# Reshaping a nanobody against the protease Prp

An aspartate sits midway along a strand of Prp, the ribosomal processing cysteine protease of *Aerococcus*, with a hydrophobic residue on either side. The starting nanobody meets this strand mainly through its CDR1 and CDR2 loops, while CDR3 reaches toward a helix.

Target sequence: MIQAKFKCKDGSFVSMTVLGHALSGEYGHDIVCAAVSTLTFSLVNNLERLTQVAPIVDLDPDGGYLYCEIPADLDESQARIAQILFKSCYYALKDDVSASQPDYLQVSLNK

Starting nanobody: EVQLVESGGGLVQPGGSLRLSCAASGFDLDRYNMSWVRQAPGKGLEWVADISARRGKIYYVDSVKGRFTISRDNAKKSLYLQMNSLRAEDTAVYYCARFFISFLGELYFRHRGQGTLVTVSS

Modelled complex:
């Protein structure tokens, strides 16, 4: 089971943690791993591309853990971009992947 | 602009040591996992070592465990690889890289330097 955990504070996204997306050899799991990896990699890259500020990222090189946090040093315009990017990734994971593959991906939002 | 510049390579005999350095600019070094990767002649890129951004975790490929030590000095914006007990098979161009996992646990390097050549030969 892949887990994607989003944290919000005061109505705004703060961070994303992804667990269990390392390859297992199981066909259904690995297809969902590919989708999750692509969407979450895109979030991390696009945060830096579009805000000009590197996010806070931590990961395991074996692919079983990814953490991404919006940095505190964003101005108002950059923060708005970061929120759109996080929201886009959240909906893609929740509504477009997990909804069709609930046995392989669980998406949660914690306050 | 993100820039990574490797140095410290050279010719060394088997059993010798080298210390590689990587000067980083254009980003805060402690925001990403940082890696050393290498490319032996005629071969693809091989991940060697990684130091995590926040969790204090350090990873090595099995072939270098106990011989290589990765470290980071955030104040100097520098990444290091201490290489001891060098072997002929360690001969490669060594790159410093920011990495994150792109696809199914495979390492994907968006930014890397030009590399520094390490030759281990009698």
């Amino acid at each position: 089971m892949i887990q994607a955990k989003f944290k919000c504070k005061d109505g705004s996204f703060v961070s994303m943690t992804v667990l269990g997306h390392a390859l297992s050899g199981e066909y259904g799991h690995d297809i969902v791993c590919a989708a999750v990896s692509t969407l979450t990699f895109s979030l991390v890259n696009n945060l830096e591309r579009l805000t000009q500020v590197a996010p806070i990222v931590d990961l395991d090189p074996d692919g079983g853990y990814l953490y991404c946090e919006i940095p505190a040093d964003l101005d108002e315009s950059q923060a708005r971009i970061a929120q759109i990017l996080f929201k886009s990734c959240y909906y893609a994971l929740k509504d477009d992947v997990s909804a069709s593959q609930p046995d392989y991906l669980q998406v949660s939002l914690n306050k | 602009e993100v820039q990574l510049v490797e140095s410290g390579g050279g010719l060394v005999q088997p059993g010798g040591s080298l210390r590689l350095s990587c000067a980083a600019s254009g980003f805060d070094l402690d925001r990403y996992n940082m890696s050393w990767v290498r490319q032996a002649p005629g071969k693809g890129l091989e991940w060697v070592a990684d130091i995590s951004a926040r969790r204090g975790k350090i990873y090595y490929v099995d072939s270098v465990k106990g011989r290589f030590t990765i470290s980071r000095d955030n104040a100097k914006k520098s990444l290091y690889l201490q290489m001891n007990s060098l072997r002929a098979e360690d001969t490669a161009v060594y790159y410093c890289a920011r990495f994150f996992i792109s696809f199914l646990g495979e390492l994907y390097f968006r930014h890397r330097g030009q590399g520094t050549l390490v030759t281990v030969s009698s």

Structures and binding effects here are model predictions, and experiments might show otherwise. Numbering is sequential along each chain and follows no antibody scheme. Every mutation is in the binder, and each mutant is compared with its parent, the best design so far.

## Arg31Val + Asn33Phe

Arg31 forms a salt bridge with target Asp73 and lies against Ala54 and Ile56, while Asn33 hydrogen-bonds to the target's Leu59 backbone. Here the pair lowers predicted binding. The mutant cannot be placed reliably, so the loss of those polar bonds is only a possible cause.

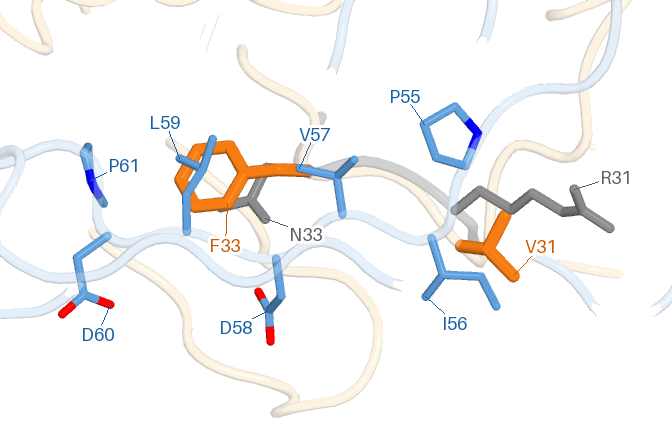
Arg31Val + Asn33Phe overlaid on the parent's pose near target Val57 and Leu59, with old side chains gray, new ones orange and target residues blue. Throughout, dashed lines are the polar contacts of just the one model drawn; only those that persist from model to model count as bonds in the text.

## Asn33Ser + Ser52Asn

Asn33 bonds to the target's Leu59 backbone, and Ser52 only grazes target Asp58. If tested, this mutant should come out ahead of the parent, so both mutations carry forward. Ser33 keeps the Leu59 bond and pairs backbone to backbone with target Val57, while Asn52 rests against Asp58. A smaller residue at 33 may let CDR1 settle closer to the strand.

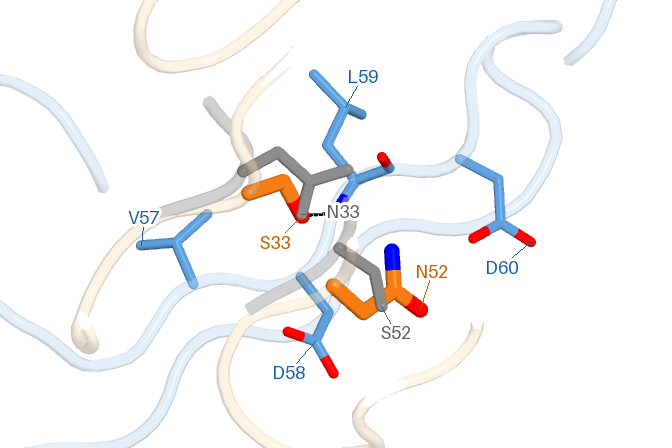
Asn33Ser + Ser52Asn beside target Val57, Asp58 and Leu59.

## Tyr32Asp + Ser33Lys

Tyr32 hydrogen-bonds to target Glu48 and covers Ala54 and Val57, while Ser33 holds the strand's backbone. Introduced into the binder, these mutations give a predicted affinity that is severely compromised. No dependable pose emerges, but aspartate could repel Glu48, and lysine may be too long to fit against the strand.

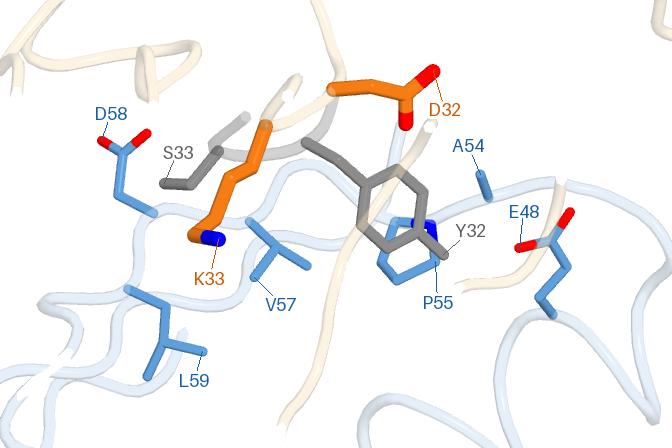
Tyr32Asp + Ser33Lys near target Glu48, Val57 and Leu59.

## Asn52Gly + Arg55Tyr

Asn52 touches target Asp58, and Arg55 forms salt bridges with target Asp58 and Asp60 while leaning on Tyr65. All told, the mutant is predicted to bind more weakly. Gly52 hardly reaches Asp58, and Tyr55 finds no lasting partner. The acidic patch probably misses its positive counterpart.

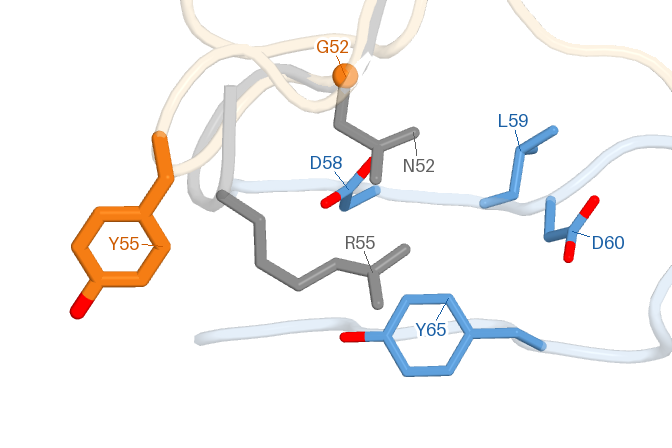
Asn52Gly + Arg55Tyr facing target Asp58, Asp60 and Tyr65.

## Arg55Lys + Leu104Phe

Arg55 pairs with the same aspartates, and Leu104 in CDR3 touches target Leu23 and Ala34. When both mutations enter the parent, modelled binding is weakened. Phe104 keeps the leucine's partners, but Lys55 loses the salt bridges. Charge alone seems insufficient, perhaps because arginine's broad guanidinium group can span neighboring acids.

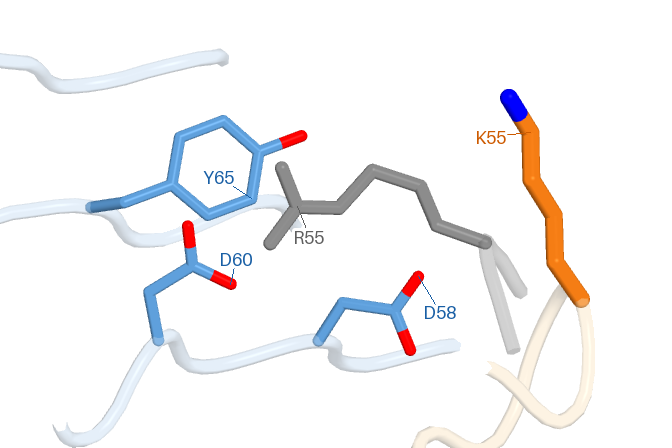
Arg55Lys beside target Asp58, Asp60 and Tyr65.

## Tyr32Trp + Ile101Pro

Tyr32 contacts target Glu48, Ala54 and Val57, and Ile101 rests on target Phe41. Here the pair raises predicted binding and becomes part of the parent. Trp32 gives up the Glu48 bond but spreads over target Val44, Ala54, Pro55 and Val57, while Pro101 touches Phe41 and target Leu59. Wider hydrophobic coverage and a stiffer CDR3 could each contribute.

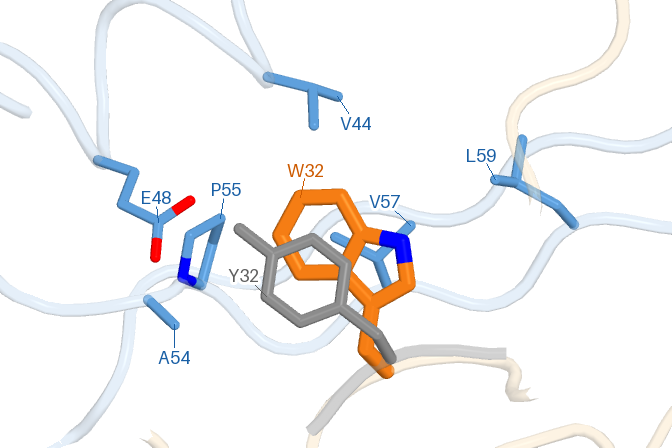
Tyr32Trp among target Val44, Glu48, Pro55 and Val57.

## Trp32Tyr + Phe103Ile

Trp32 covers that hydrophobic patch, and Phe103 lies on the target's helix at Ala34 and Ser37. In a test, this mutant is expected to finish about level with the parent, which is retained. Tyr32 keeps only target Val57, whereas Ile103 adds target Thr38. A loss at one site may offset a gain at the other.

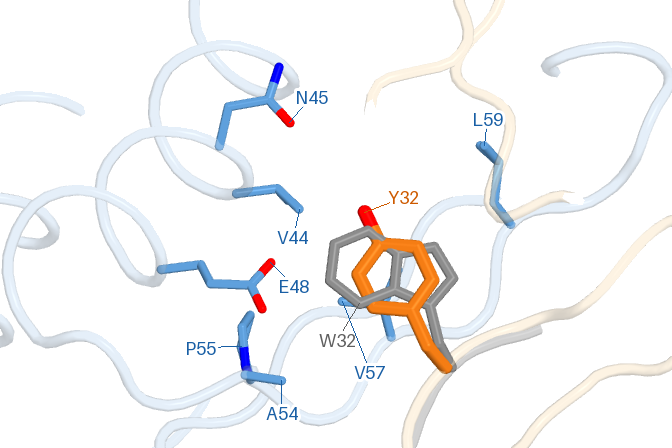
Trp32Tyr near target Val44, Ala54 and Val57.

## Ser33Gly + Tyr59Arg

Ser33 bonds to the target's backbone at Val57 and Leu59. Binder Tyr59 hydrogen-bonds to target Asp60 and lies against Pro61. Together the mutations give a computed affinity that is sharply reduced. Gly33 loses the backbone bonds, and Arg59 stays in contact but forms no salt bridge with Asp60. Flexible glycine may loosen the hold on the strand.

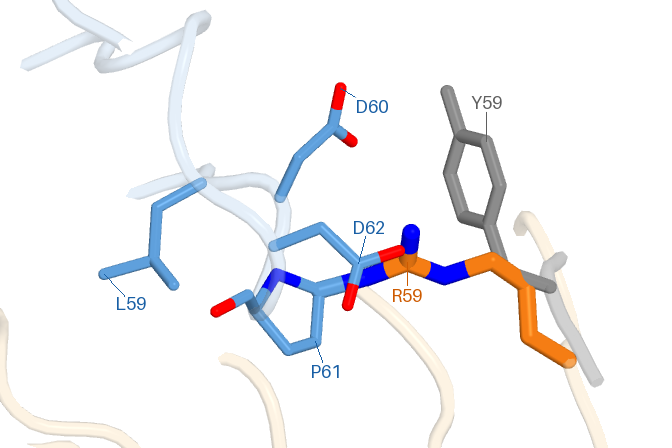
Tyr59Arg beside target Asp60 and Pro61.

## Arg31Tyr + Phe100His

Arg31 bonds to target Asp73 and the Ala54 backbone, while Phe100 touches target Asn45. Overall, this mutant binds more weakly in the model. Tyr31 keeps the backbone pairing with target Val57 and reaches Pro71, and His100 hydrogen-bonds to Asn45. These contacts apparently do not repay the loss of the arginine's polar bonds.

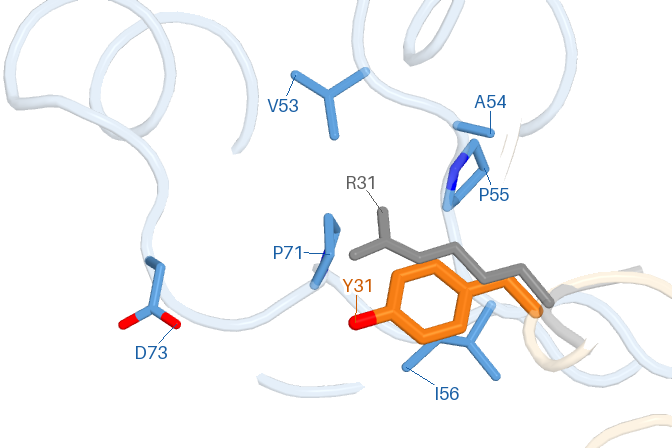
Arg31Tyr near target Ala54, Ile56, Pro71 and Asp73.

## Ala53Ser + Arg110Asp

Ala53 bonds through its backbone to target Asp58, and Arg110 sits near the like-charged target Arg49. When the pair is introduced, predicted binding is weakened. Ser53 keeps the backbone bond, and Asp110 makes no stable contact. Removing a repulsion ought to help, so the contacts leave this result unexplained.

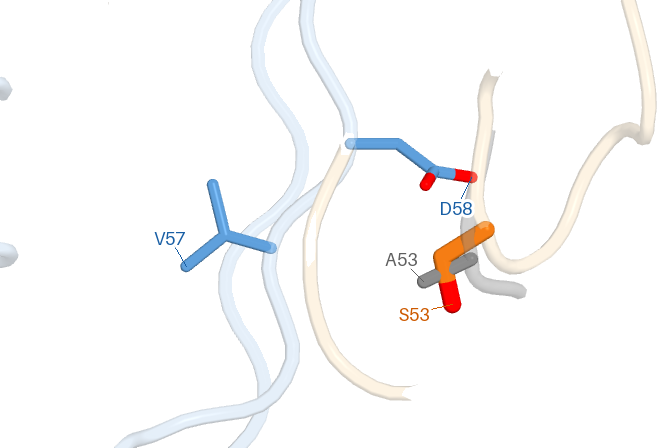
Ala53Ser beside target Val57 and Asp58.

## Arg54Tyr + Phe99Ile

Arg54 forms a salt bridge with target Glu69 and lies across Ile56 and Tyr67, while Phe99 touches target Pro61. Here the mutations lower computed binding. Tyr54 retains Tyr67 but loses Glu69 and Ile56, and Ile99 only brushes target Leu59. Either the missing charge pair or the thinner packing could be responsible.

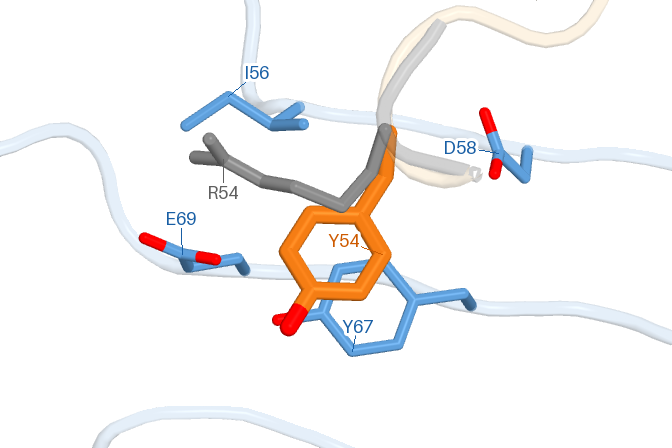
Arg54Tyr among target Ile56, Tyr67 and Glu69.

## Phe27Leu + Arg54Thr

Phe27 just reaches target Ala54, while binder Arg54 spans target Ile56, Tyr67 and Glu69. If tested, this mutant is expected to fall behind the parent. Leu27 has no lasting contact, and Thr54 trades the arginine's distant partners for a closer hold on target Asp58. As with tyrosine, this suggests that position 54 benefits from reach combined with positive charge.

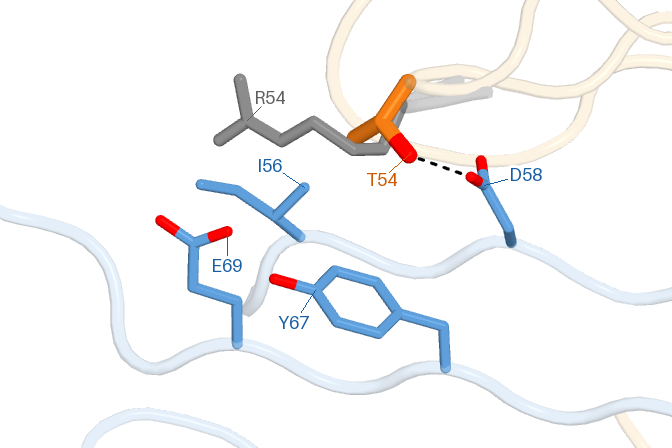
Arg54Thr near target Ile56, Asp58, Tyr67 and Glu69.

## Arg55Asn + Tyr59Leu

Arg55 and Tyr59 both engage target Asp60, through a salt bridge and a hydrogen bond respectively. Placed in the binder, the replacements give a predicted affinity that is badly compromised. Asn55 merely skims target Asp58, and Leu at 59 touches Asp60 without bonding to it. Covering a carboxylate while removing its polar partners is probably costly.

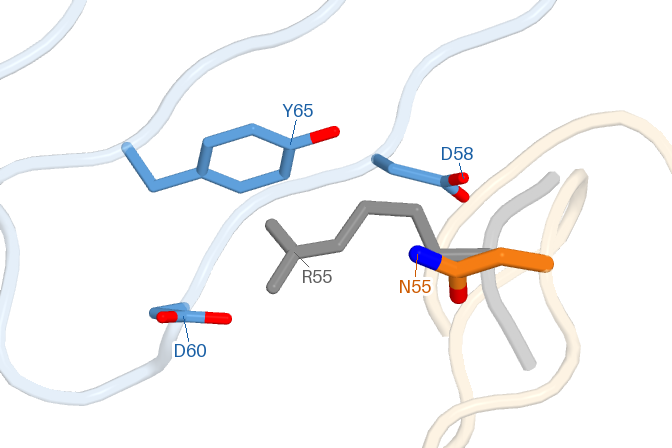
Arg55Asn facing target Asp58, Asp60 and Tyr65.

## Trp32Tyr + Leu104Gly

Trp32 covers the patch around target Val44, while Leu104 has no settled contact in this parent. All told, the mutant is predicted to bind less strongly. Tyr32 regains the bond to target Glu48 but loses Val44, and Gly104 stays unengaged. This hints that tryptophan's larger ring is worth more than the bond, although glycine could also loosen CDR3.

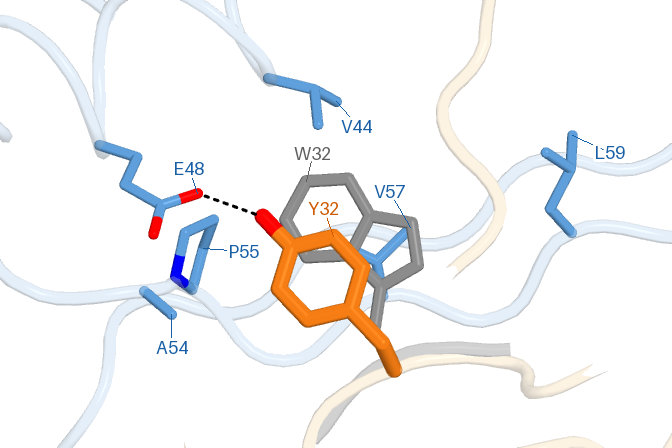
Trp32Tyr with target Val44, Glu48 and Pro55.

## Trp32Tyr + Asn52Ser

Trp32 reaches target Val44, and Asn52 now bonds to the target's Leu59 backbone as well as touching Asp58. When both revert to their starting residues, modelled binding is weakened. Tyr32 again swaps Val44 for target Glu48, and Ser52 loses the backbone bond. Serine may simply be too short at 52.

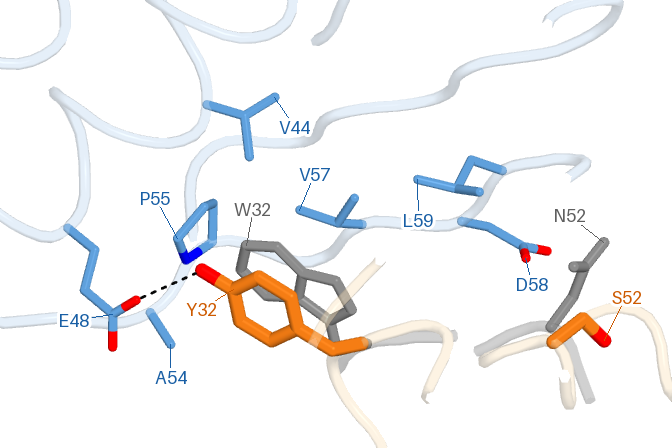
Trp32Tyr + Asn52Ser near target Val44, Glu48, Asp58 and Leu59.

## Ser33Met + Arg110Lys

Ser33 bonds to the strand's backbone, and Arg110 lies near target Arg49. Here the pair greatly lowers predicted binding. Met33 keeps the pairing with target Val57 but presses against Leu59 instead of bonding to it. Lys110 leaves the like charges close together, so bulk at 33 is the likelier cause.

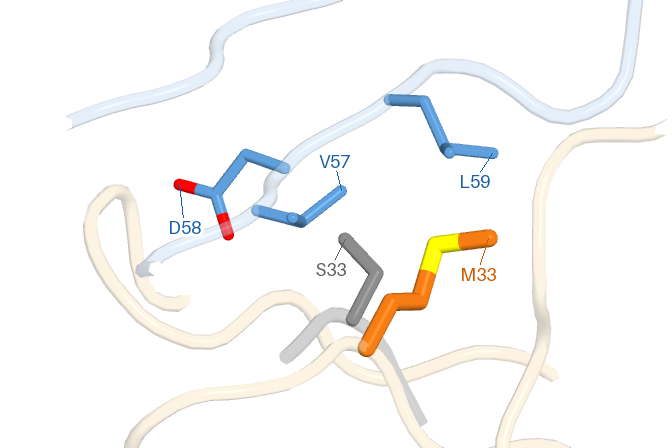
Ser33Met against target Val57, Asp58 and Leu59.

## Asn52Lys + Phe99Ile

Asn52 contacts target Asp58 and Leu59, and Phe99 rests on target Pro61. If tested, this mutant is expected to trail the parent by a wide margin. Ile99 shifts to Leu59, and Lys52 gains a salt bridge with target Asp60, but binder Arg55 loses its hold on Asp58, Asp60 and Tyr65. The lysine seems to displace a better-placed neighbor.

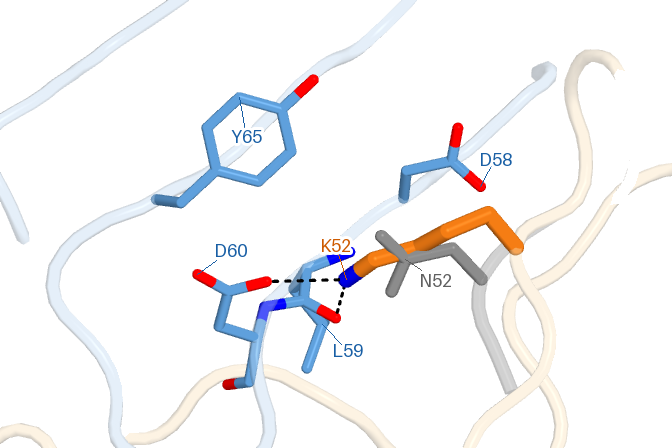
Asn52Lys beside target Asp58, Asp60 and Tyr65.

## Phe99Gly + Ser102Arg

Phe99 touches target Pro61, while Ser102 has no regular partner. Introduced into the binder, the pair gives an improved predicted affinity, and this mutant becomes the parent. Gly99 only grazes target Leu59, and Arg102 skims target Phe41, Pro61 and Asp62. However, binder Phe100 now settles onto target Val44 and Leu59, so the benefit may come from a rearranged loop.

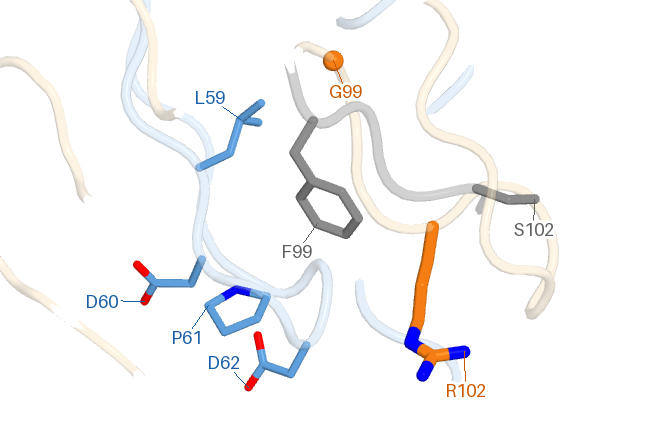
Phe99Gly + Ser102Arg near target Leu59, Pro61 and Asp62.

## Ala53Ser + Arg98Lys

The Ala53 backbone bonds to target Asp58, and Arg98 forms a salt bridge with target Glu48. All told, this mutant is predicted to bind far more weakly. Yet Lys98 keeps the salt bridge, and Ser53 adds hydrogen bonds to target Val57 and Asp58. The contacts do not account for the drop.

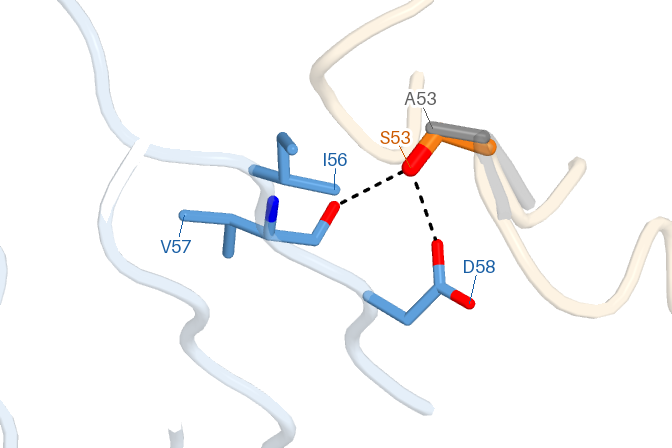
Ala53Ser alongside target Ile56, Val57 and Asp58.

## What Prp wants from a binder

The top-ranked design carries Tyr32Trp + Asn33Ser + Ser52Asn + Phe99Gly + Ile101Pro + Ser102Arg. It is predicted to bind far better than the start, with moderate confidence in the modelled interface.

Final sequence: EVQLVESGGGLVQPGGSLRLSCAASGFDLDRWSMSWVRQAPGKGLEWVADINARRGKIYYVDSVKGRFTISRDNAKKSLYLQMNSLRAEDTAVYYCARGFPRFLGELYFRHRGQGTLVTVSS

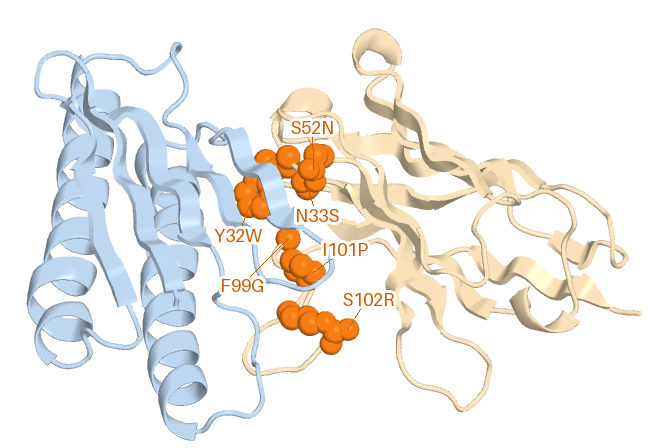
The final complex, with the target pale blue, the binder pale orange and side chains that differ from the start as orange spheres.

Because the mutations come in pairs, preferences at single positions are inferences. Above all, the predictions favor a close fit to the target strand from Val57 to Asp60. That calls for a small polar serine at binder position 33 and an asparagine at 52, both bonding to the target's backbone.

Around the strand, they favor well-placed partners for the target's acids. Binder Arg31 meets Asp73, Arg54 meets Glu69, Arg55 meets Asp58 and Asp60, and Arg98 meets Glu48, while binder Tyr59 hydrogen-bonds to Asp60. The hydrophobic surface around target Phe41, Val44 and Leu59 appears to suit binder Trp32 and Phe100, with Gly99 and Pro101 flanking the phenylalanine.

The predictions disfavor mutants that put glycine or a bulky residue at 33, replace those arginines or Tyr59, or set a competing lysine at 52. Both mutants carrying Ser53 also fall behind, for no clear structural reason. On this target, an added hydrogen bond or salt bridge is best judged by what happens to the contacts around it.